Mutating a nanobody against a DUF551 domain-containing protein

The site on this DUF551 domain-containing protein poses a mixed chemical problem. Arginines and acidic residues in its loops lie alongside hydrophobic side chains, including phenylalanines on its strands, so a binder must cover nonpolar surface while accommodating charges of both signs. Every structure here is predicted, and every verdict on binding is computed from those models rather than measured.

Target sequence: MSEWISVKDRLPEVRRIVLAYDAQTNDINFAFRERGSGNFVDCNSDYYLNTITHWMPLPKPPKETNDEQN

Starting nanobody: QVQLQESGGGLVQPGGSLRLSCAASGYTSDIISANWVRQAPGEGREWVSGILVYYGVTYYADSVKGRFTIARDNVKNTLYLLMDSLKSDDTAVYYCARSKDSFKEPPYFDYWGQGTQVTVSS

Structure prediction before any mutation:
Amino acid sequence: MSEWISVKDRLPEVRRIVLAYDAQTNDINFAFRERGSGNFVDCNSDYYLNTITHWMPLPKPPKETNDEQN
Amino acid sequence: QVQLQESGGGLVQPGGSLRLSCAASGYTSDIISANWVRQAPGEGREWVSGILVYYGVTYYADSVKGRFTIARDNVKNTLYLLMDSLKSDDTAVYYCARSKDSFKEPPYFDYWGQGTQVTVSS
């Protein structure tokens, strides 16, 4: 299973969309870090996500669903 | 392996609209994102818009936000870019691209179409 990565241990590459998690609210967002500031930004709303504690790469599709869209 | 073919480009006046299409064949299950990229003459490639194929999340470059809409037809496996309120700065060759990752950066894209020309003449 994929494992959440603490932002204190390692940050994702900038402009890579990841799942971003706030451990206080249990909110999960599709987010990326912007170039320059490196702040997390919500992918849909463009609002800053100032309280992200963890992230993980997007899960890859299961291999059994071989007729899914690409 | 994925093969991509763009269509729908053309000549339009400023303020006009176009819909680009990108047909895909040769599916693989490890594609994460579908994207549009454009390149004006003498410029580098500029990422325009993307969609996460399994999540449906759409995102846009600041330069096109509010004017362009990305959409995907899952049945036809076709990616669209609806371009409204076109400006001369939008003149470029538009490429569709698919990626095994979620970067918003053209060097990370794995499969590319051949491009379709969009010209916005003032």

Numbering is sequential along each chain, with no antibody scheme. At the start, the binder's CDR3 lies along target E13 to I17, CDR2 covers the region of target F30 and L58, and CDR1 meets the target's C-terminal stretch. Each variant is made from and compared with the incumbent, the best design so far. Mutated positions always belong to the binder.

Variant 1. S to G at position 29 renders the binder neither more nor less potent in the prediction. This CDR1 serine only grazes target P61 and K63, and glycine still grazes P61, so the hydroxyl appears to contribute little. The starting design remains the incumbent.

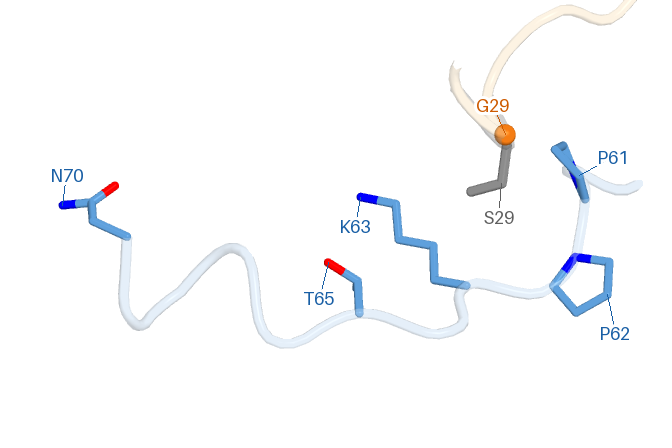
S to G at position 29, with the old side chain gray, the new residue orange, and target residues, including P61 and K63, blue. Throughout, dashed lines are the polar contacts of just the one model drawn; the text goes by what most predictions agree on, which may be fewer bonds.

Variant 2. Predicted annotation for T to L at position 28, Y to M at 54 and E to Y at 105: strongly affinity-reducing. In the incumbent, binder T28 brushes target N70, Y54 rests on target P61, and E105 forms salt bridges with target R15 and R35. The variant has no reliable placement. Losing the acid is a plausible cause, but its effect is not isolated.

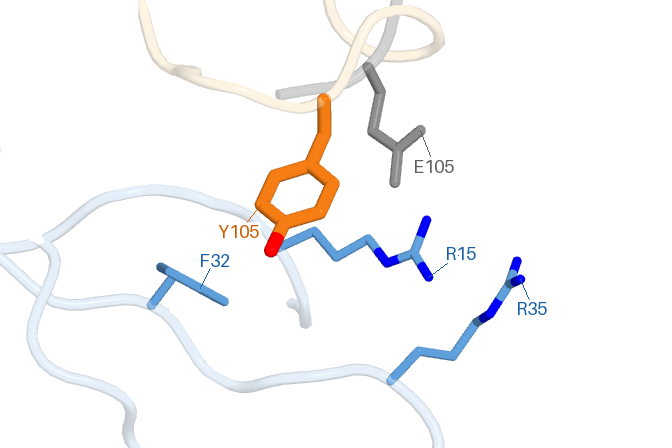
E to Y at position 105, with target R15, F32 and R35.

Variant 3. Under L to M at position 52 and K to D at 104, the interface is predicted to become far weaker. Binder L52 in CDR2 covers target I17, F30 and L58, while K104 in CDR3 lies against target R15, I17 and F32. No dependable pose remains. A short, charged aspartate may suit that partly nonpolar surface poorly, though methionine could share the blame.

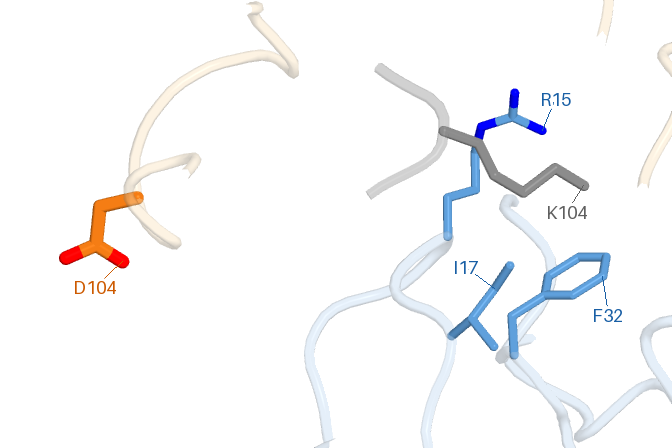
K to D at position 104, overlaid on the earlier pose, with target R15, I17 and F32.

Variant 4. F to Q at position 103 renders the binder far less potent in the model. The CDR3 phenylalanine packs against target E13 and R16, and with glutamine the complex becomes uncertain. Charged side chains have hydrocarbon stems, which a broad ring probably covers better than a flexible amide does.

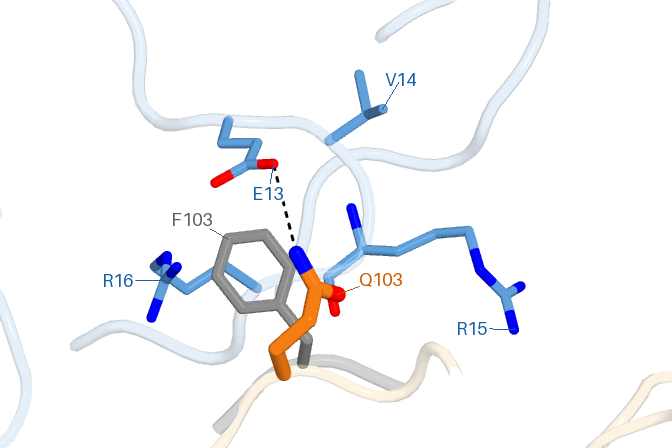
F to Q at position 103, with target E13, V14, R15 and R16.

Variant 5. Computed annotation for Y to F at positions 27 and 54, with Y to K at 55: strongly affinity-reducing. Binder Y27 and Y54 touch target Q69 and P61, respectively. Binder Y55 covers target F30 and L58 and hydrogen-bonds to the backbone of target P59. The variant cannot be placed with confidence. Lysine is the most drastic replacement and the likeliest culprit, although it is not tested alone.

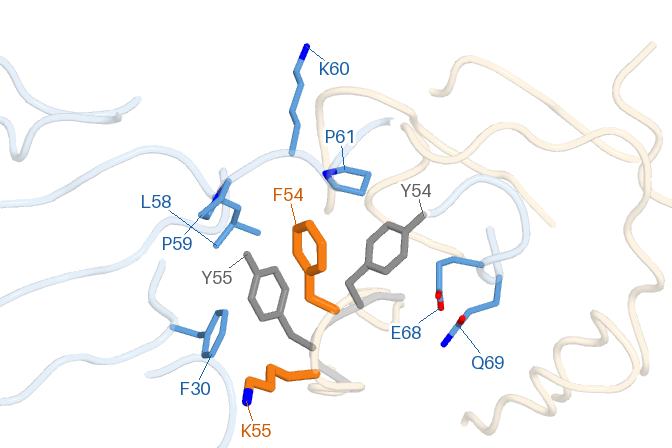
Y to F at position 54 and Y to K at 55, overlaid on the earlier pose, with target F30, L58, P59 and P61.

Variant 6. Under E to D at position 105, the modelled interface becomes far weaker. Glutamate pairs with target R15 and R35, whereas aspartate yields no trustworthy pose. The charge is unchanged and the side chain is one methylene shorter, which suggests that reach or geometry matters in this sequence background.

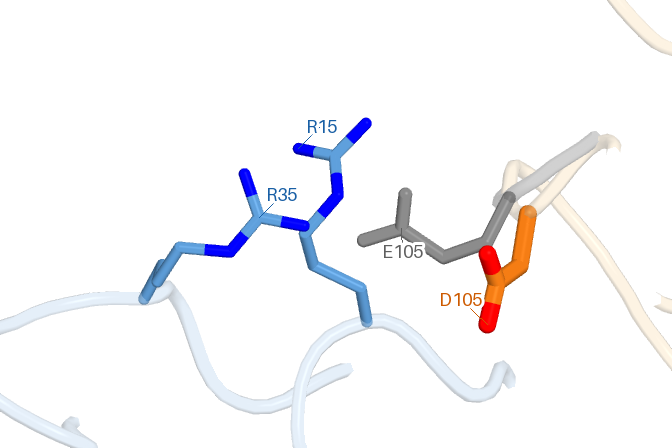
E to D at position 105, overlaid on the earlier pose, with target R15 and R35.

Variant 7. Y to W at position 27, S to I at 29 and F to Y at 103 are predicted to render the binder less potent. The CDR1 mutations add bulk where the incumbent meets target Q69, P61 and K63, and the CDR3 mutation adds a hydroxyl to the ring lying on target E13 and R16. With no settled pose, the contacts cannot say which is responsible.

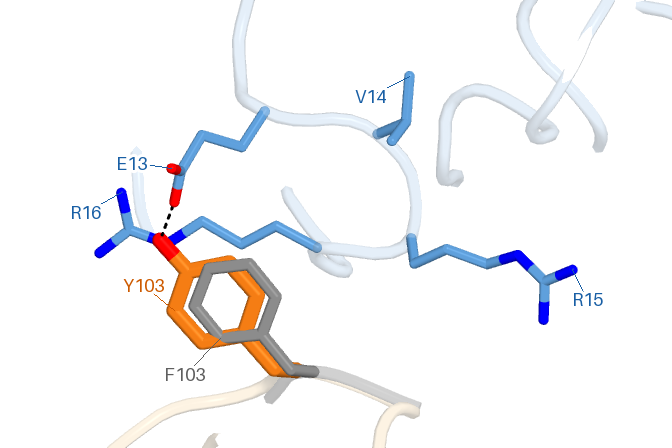
F to Y at position 103, with target E13 through R16.

Variant 8. Predicted annotation for T to S at position 28 and K to W at 104: affinity-reducing. Binder S28 makes no lasting contact. Tryptophan still covers target R15, I17 and F32, but the backbone at 104 loses its hydrogen bonds to target R15, and binder S102 loses its backbone pairing with target I17. Binder F103 gains target R15, while Y59 leaves target C43. The bulky indole may be displacing the CDR3 main chain.

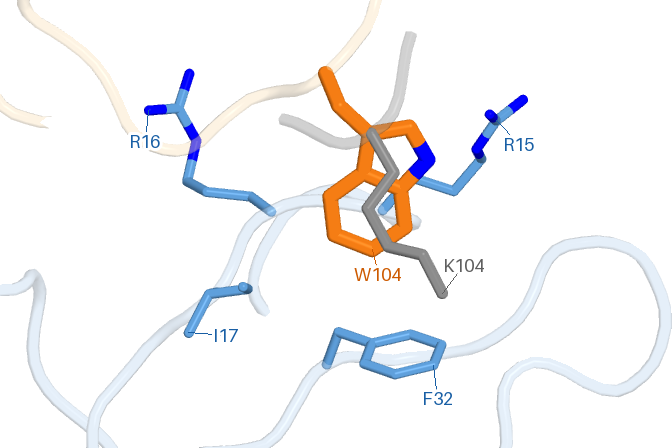
K to W at position 104, with target R15, R16, I17 and F32.

Variant 9. Under D to M at position 101, the interface is expected to become far weaker. This CDR3 aspartate forms a salt bridge with target R16, which neutral methionine cannot replace, and the variant finds no convincing pose. The charge pair probably helps hold the loop in place.

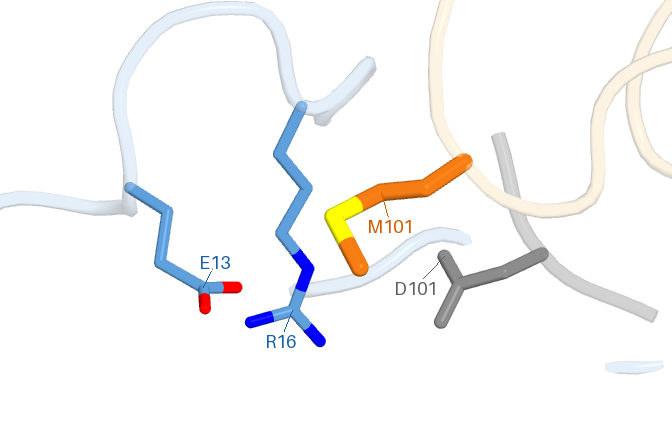
D to M at position 101, with target E13 and R16.

Variant 10. K to I at position 104 renders the binder more potent in the prediction. Isoleucine keeps the backbone hydrogen bonds to target R15 and the packing against target R15, I17 and F32, while removing a positive charge close to that arginine. Relief of repulsion by a compact hydrophobe is the likely benefit. Binder S102 gains target L58, and binder V57 and Y59 lose target C43. This variant becomes the incumbent.

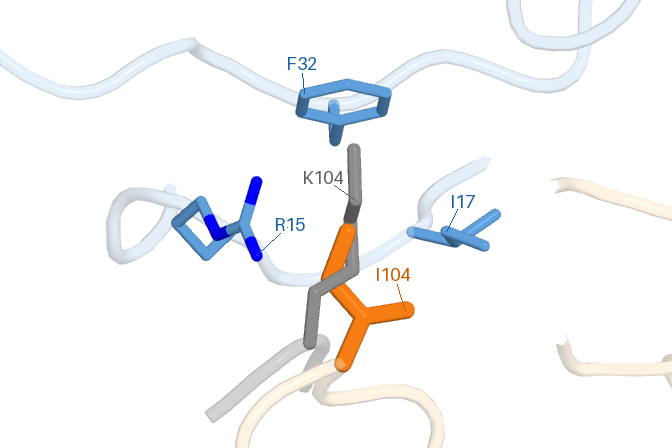
K to I at position 104, with target R15, I17 and F32.

Variant 11. Computed annotation for S to Y at position 29, Y to W at 54 and Y to N at 59: roughly affinity-neutral. Binder Y29 now packs against target K63, W54 stays on target P61, and V57 regains target C43. In CDR2, N59 gives up target I17 and only skims target F32, C43 and D46. Gains and losses may cancel, and the incumbent stands.

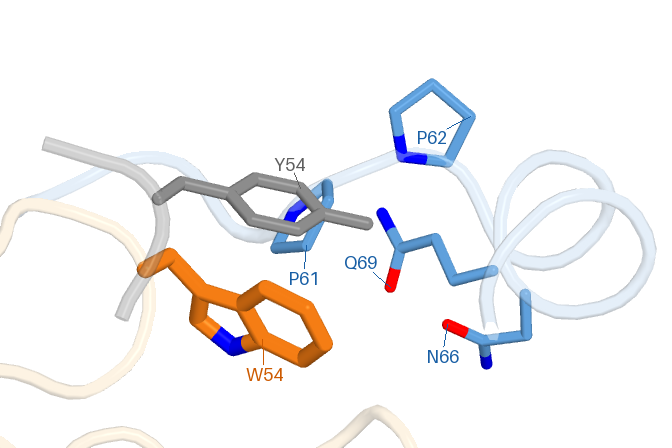
Y to W at position 54, with target P61, P62, N66 and Q69.

Variant 12. Under S to Y at position 29, I to E at 32 and Y to F at 54, the predicted interface becomes stronger. In CDR1, E32 turns a packing contact with target K60 into a salt bridge, and Y29 leans on target K63. Binder F54 keeps target P61, V57 regains target C43, and Y59 shifts from target I17 to F32 and C43. The charge pair may help, but no mutation is isolated. All three carry forward.

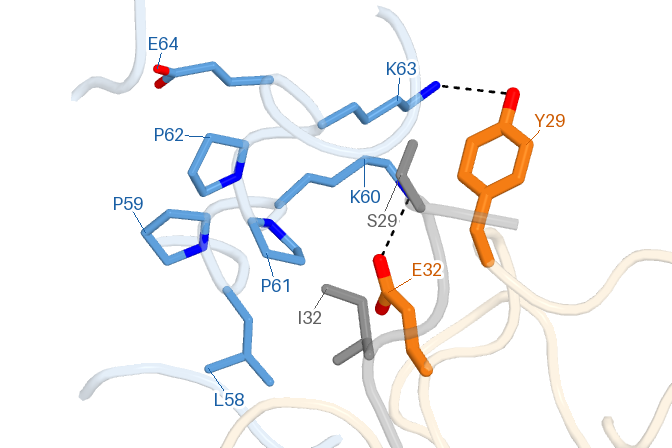
I to E at position 32 and S to Y at 29, with target L58 through E64.

Variant 13. T to N at position 28 and E to D at 105 render the binder more potent in the model. Neither residue at 28 holds a contact. Aspartate keeps the salt bridge to target R35 and still lies against target R15, though no longer bridging to it. Binder Y29 loses target K63, and L52 loses target F30 and L58, so the contacts do not explain the gain. Given variant 6, aspartate's effect evidently depends on the other mutations present. Both mutations join the incumbent.

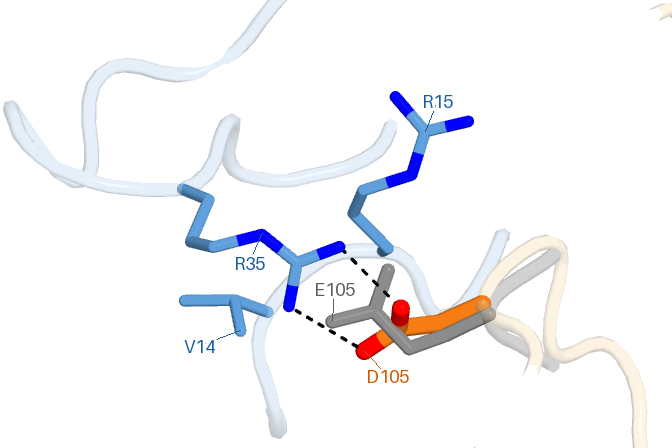
E to D at position 105, with target V14, R15 and R35.

Variant 14. Predicted annotation for I to V at position 31: affinity-neutral. Neither side chain at this CDR1 position engages the target consistently, so trimming a carbon probably matters little. Binder L52 recovers target L58, but the incumbent is unchanged.

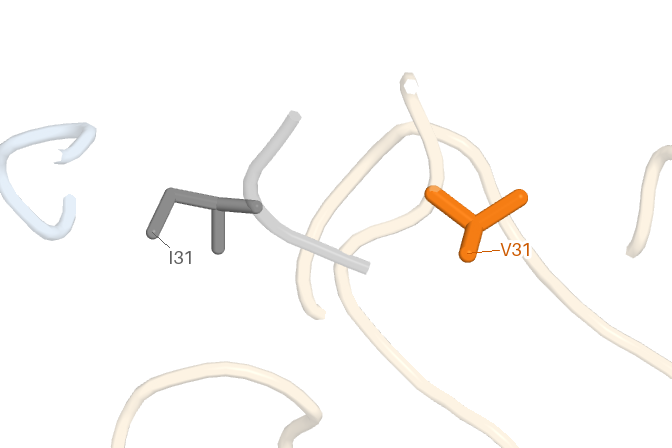
I to V at position 31, with the old binder overlaid on the new pose and no target residue near enough to draw.

Variant 15. Under Y to F at position 59, the computed interface becomes far weaker. The incumbent's tyrosine contacts target F32, V41, C43 and D46, hydrogen-bonding to the aspartate. Phenylalanine lacks the hydroxyl and settles on target I17 and C43. Binder W47 also loses target R15, and V57 loses target C43. The hydrogen bond probably positions the ring in this incumbent, although variant 11 tolerates asparagine in a background without that bond.

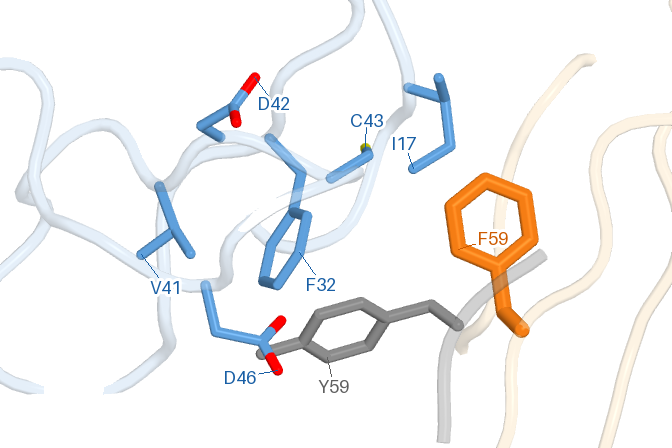
Y to F at position 59, with target I17, F32, V41, C43 and D46.

Variant 16. F to W at position 54 is predicted to render the binder less potent. Either ring sits on target P61. Binder L52 regains target F30 and L58, but W47 loses target R15, V57 loses target C43, and D101 loses its salt bridge to target R16. The larger ring may shift the whole binder, a cost that could be absent or masked in variant 11.

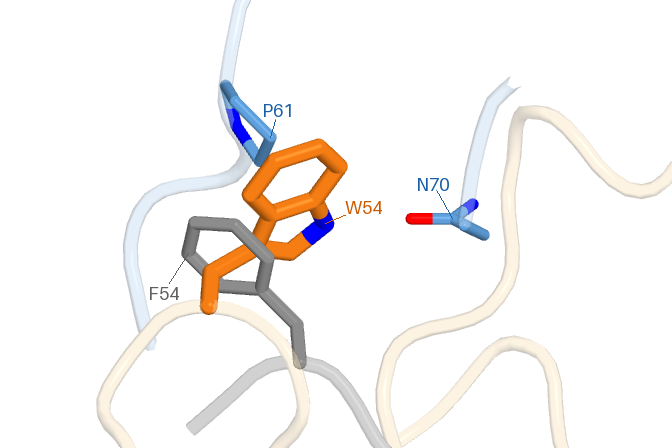
F to W at position 54, with target P61 and N70.

Variant 17. Computed annotation for I to E at position 31, Y to V at 55 and S to D at 102: strongly affinity-reducing. Binder I31 has no stable partner, but Y55 and S102 pack against the target and hydrogen-bond to its backbone at P59 and I17, respectively. No reliable complex emerges. Removing the ring or crowding a charge against the backbone could each account for this.

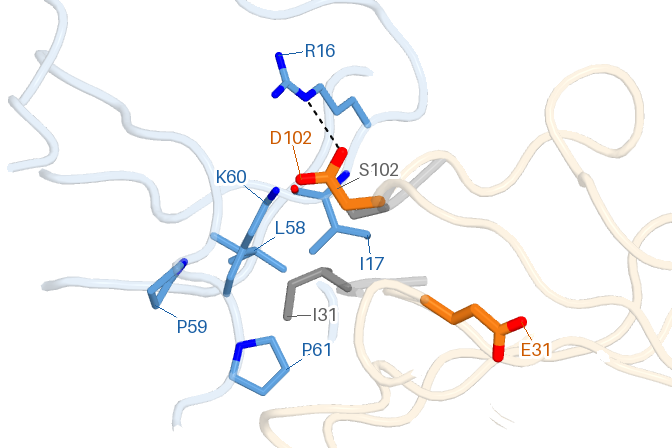
S to D at position 102 and I to E at 31, with target R16, I17 and L58 through P61.

Variant 18. Under L to I at position 52, V to T at 53 and I to P at 104, the interface is predicted to become far weaker. Binder L52 touches target I17, V53 has no regular contact, and I104 pairs its backbone with target R15. The variant's pose is unresolved. Proline lacks an amide hydrogen and constrains the loop, so it may break that pairing.

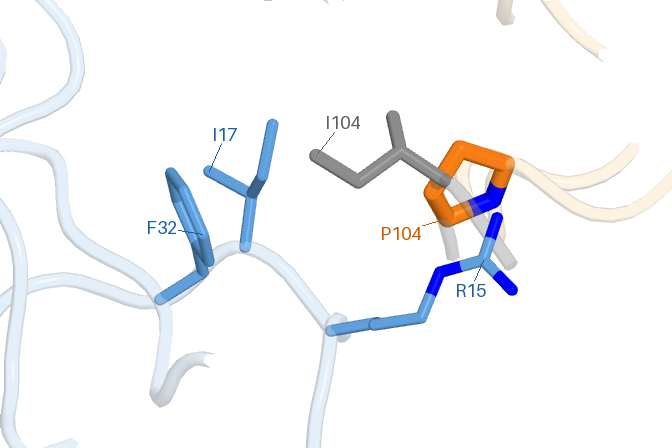
I to P at position 104, with target R15, I17 and F32.

Variant 19. L to I at position 52 and I to P at 104 render the binder far less potent in the prediction. The pose is again uncertain, so the loss does not require threonine at 53. Disrupted backbone bonding to target R15 remains the likelier explanation, but altered branching at 52, beside target I17, cannot be excluded.

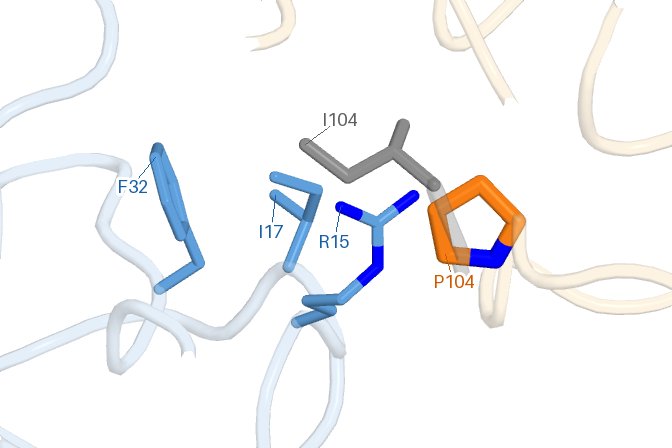
I to P at position 104, beside target R15, I17 and F32.

The best design overall is variant 13, which has a confidently modelled interface and is predicted to bind far better than the start. It carries T to N at position 28, S to Y at 29, I to E at 32, Y to F at 54, K to I at 104 and E to D at 105.

Final sequence: QVQLQESGGGLVQPGGSLRLSCAASGYNYDIESANWVRQAPGEGREWVSGILVFYGVTYYADSVKGRFTIARDNVKNTLYLLMDSLKSDDTAVYYCARSKDSFIDPPYFDYWGQGTQVTVSS

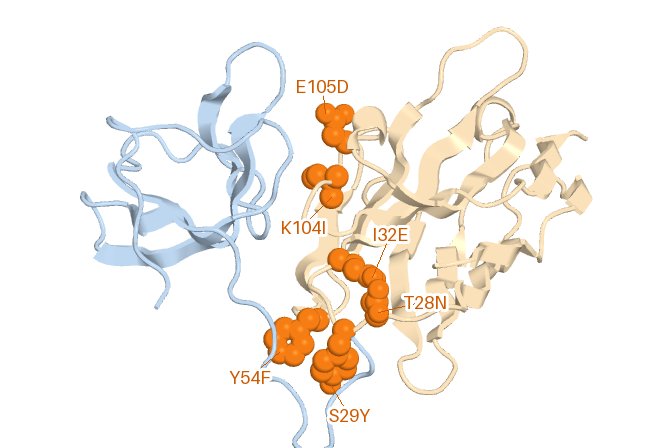
The final complex, with the target pale blue, the binder pale orange, and side chains that differ from the start as orange spheres.

The predictions favor a CDR3 whose backbone pairs with target R15 and I17 and whose side chains complement the nearby arginines. That means an acid at binder position 101 for target R16, phenylalanine at 103 for target E13 and R16, and a compact hydrophobe at 104 for target R15, I17 and F32, with the hydrogen-bonding serine retained at 102. Position 105 suits an acid facing target R35, its best length depending on the rest of the binder.

In CDR2, the favored design has tyrosine at 55 over target F30, L58 and P59, phenylalanine at 54 on target P61, and tyrosine at 59 offering its hydroxyl to target D46. CDR1 appears more tolerant. Binder Y29 and E32 belong to a favorable combination, though the salt bridge from E32 is not among the final contacts.

The predictions disfavor a positive charge beside target R15 and the loss of the acid at 101, the ring at 103 or, in the final background, the hydroxyl at 59. Tryptophan at 54 also costs predicted affinity in that background. Tryptophan, aspartate or proline at 104 and nonaromatic residues at 55 look best avoided too, although that evidence comes only from combined mutations.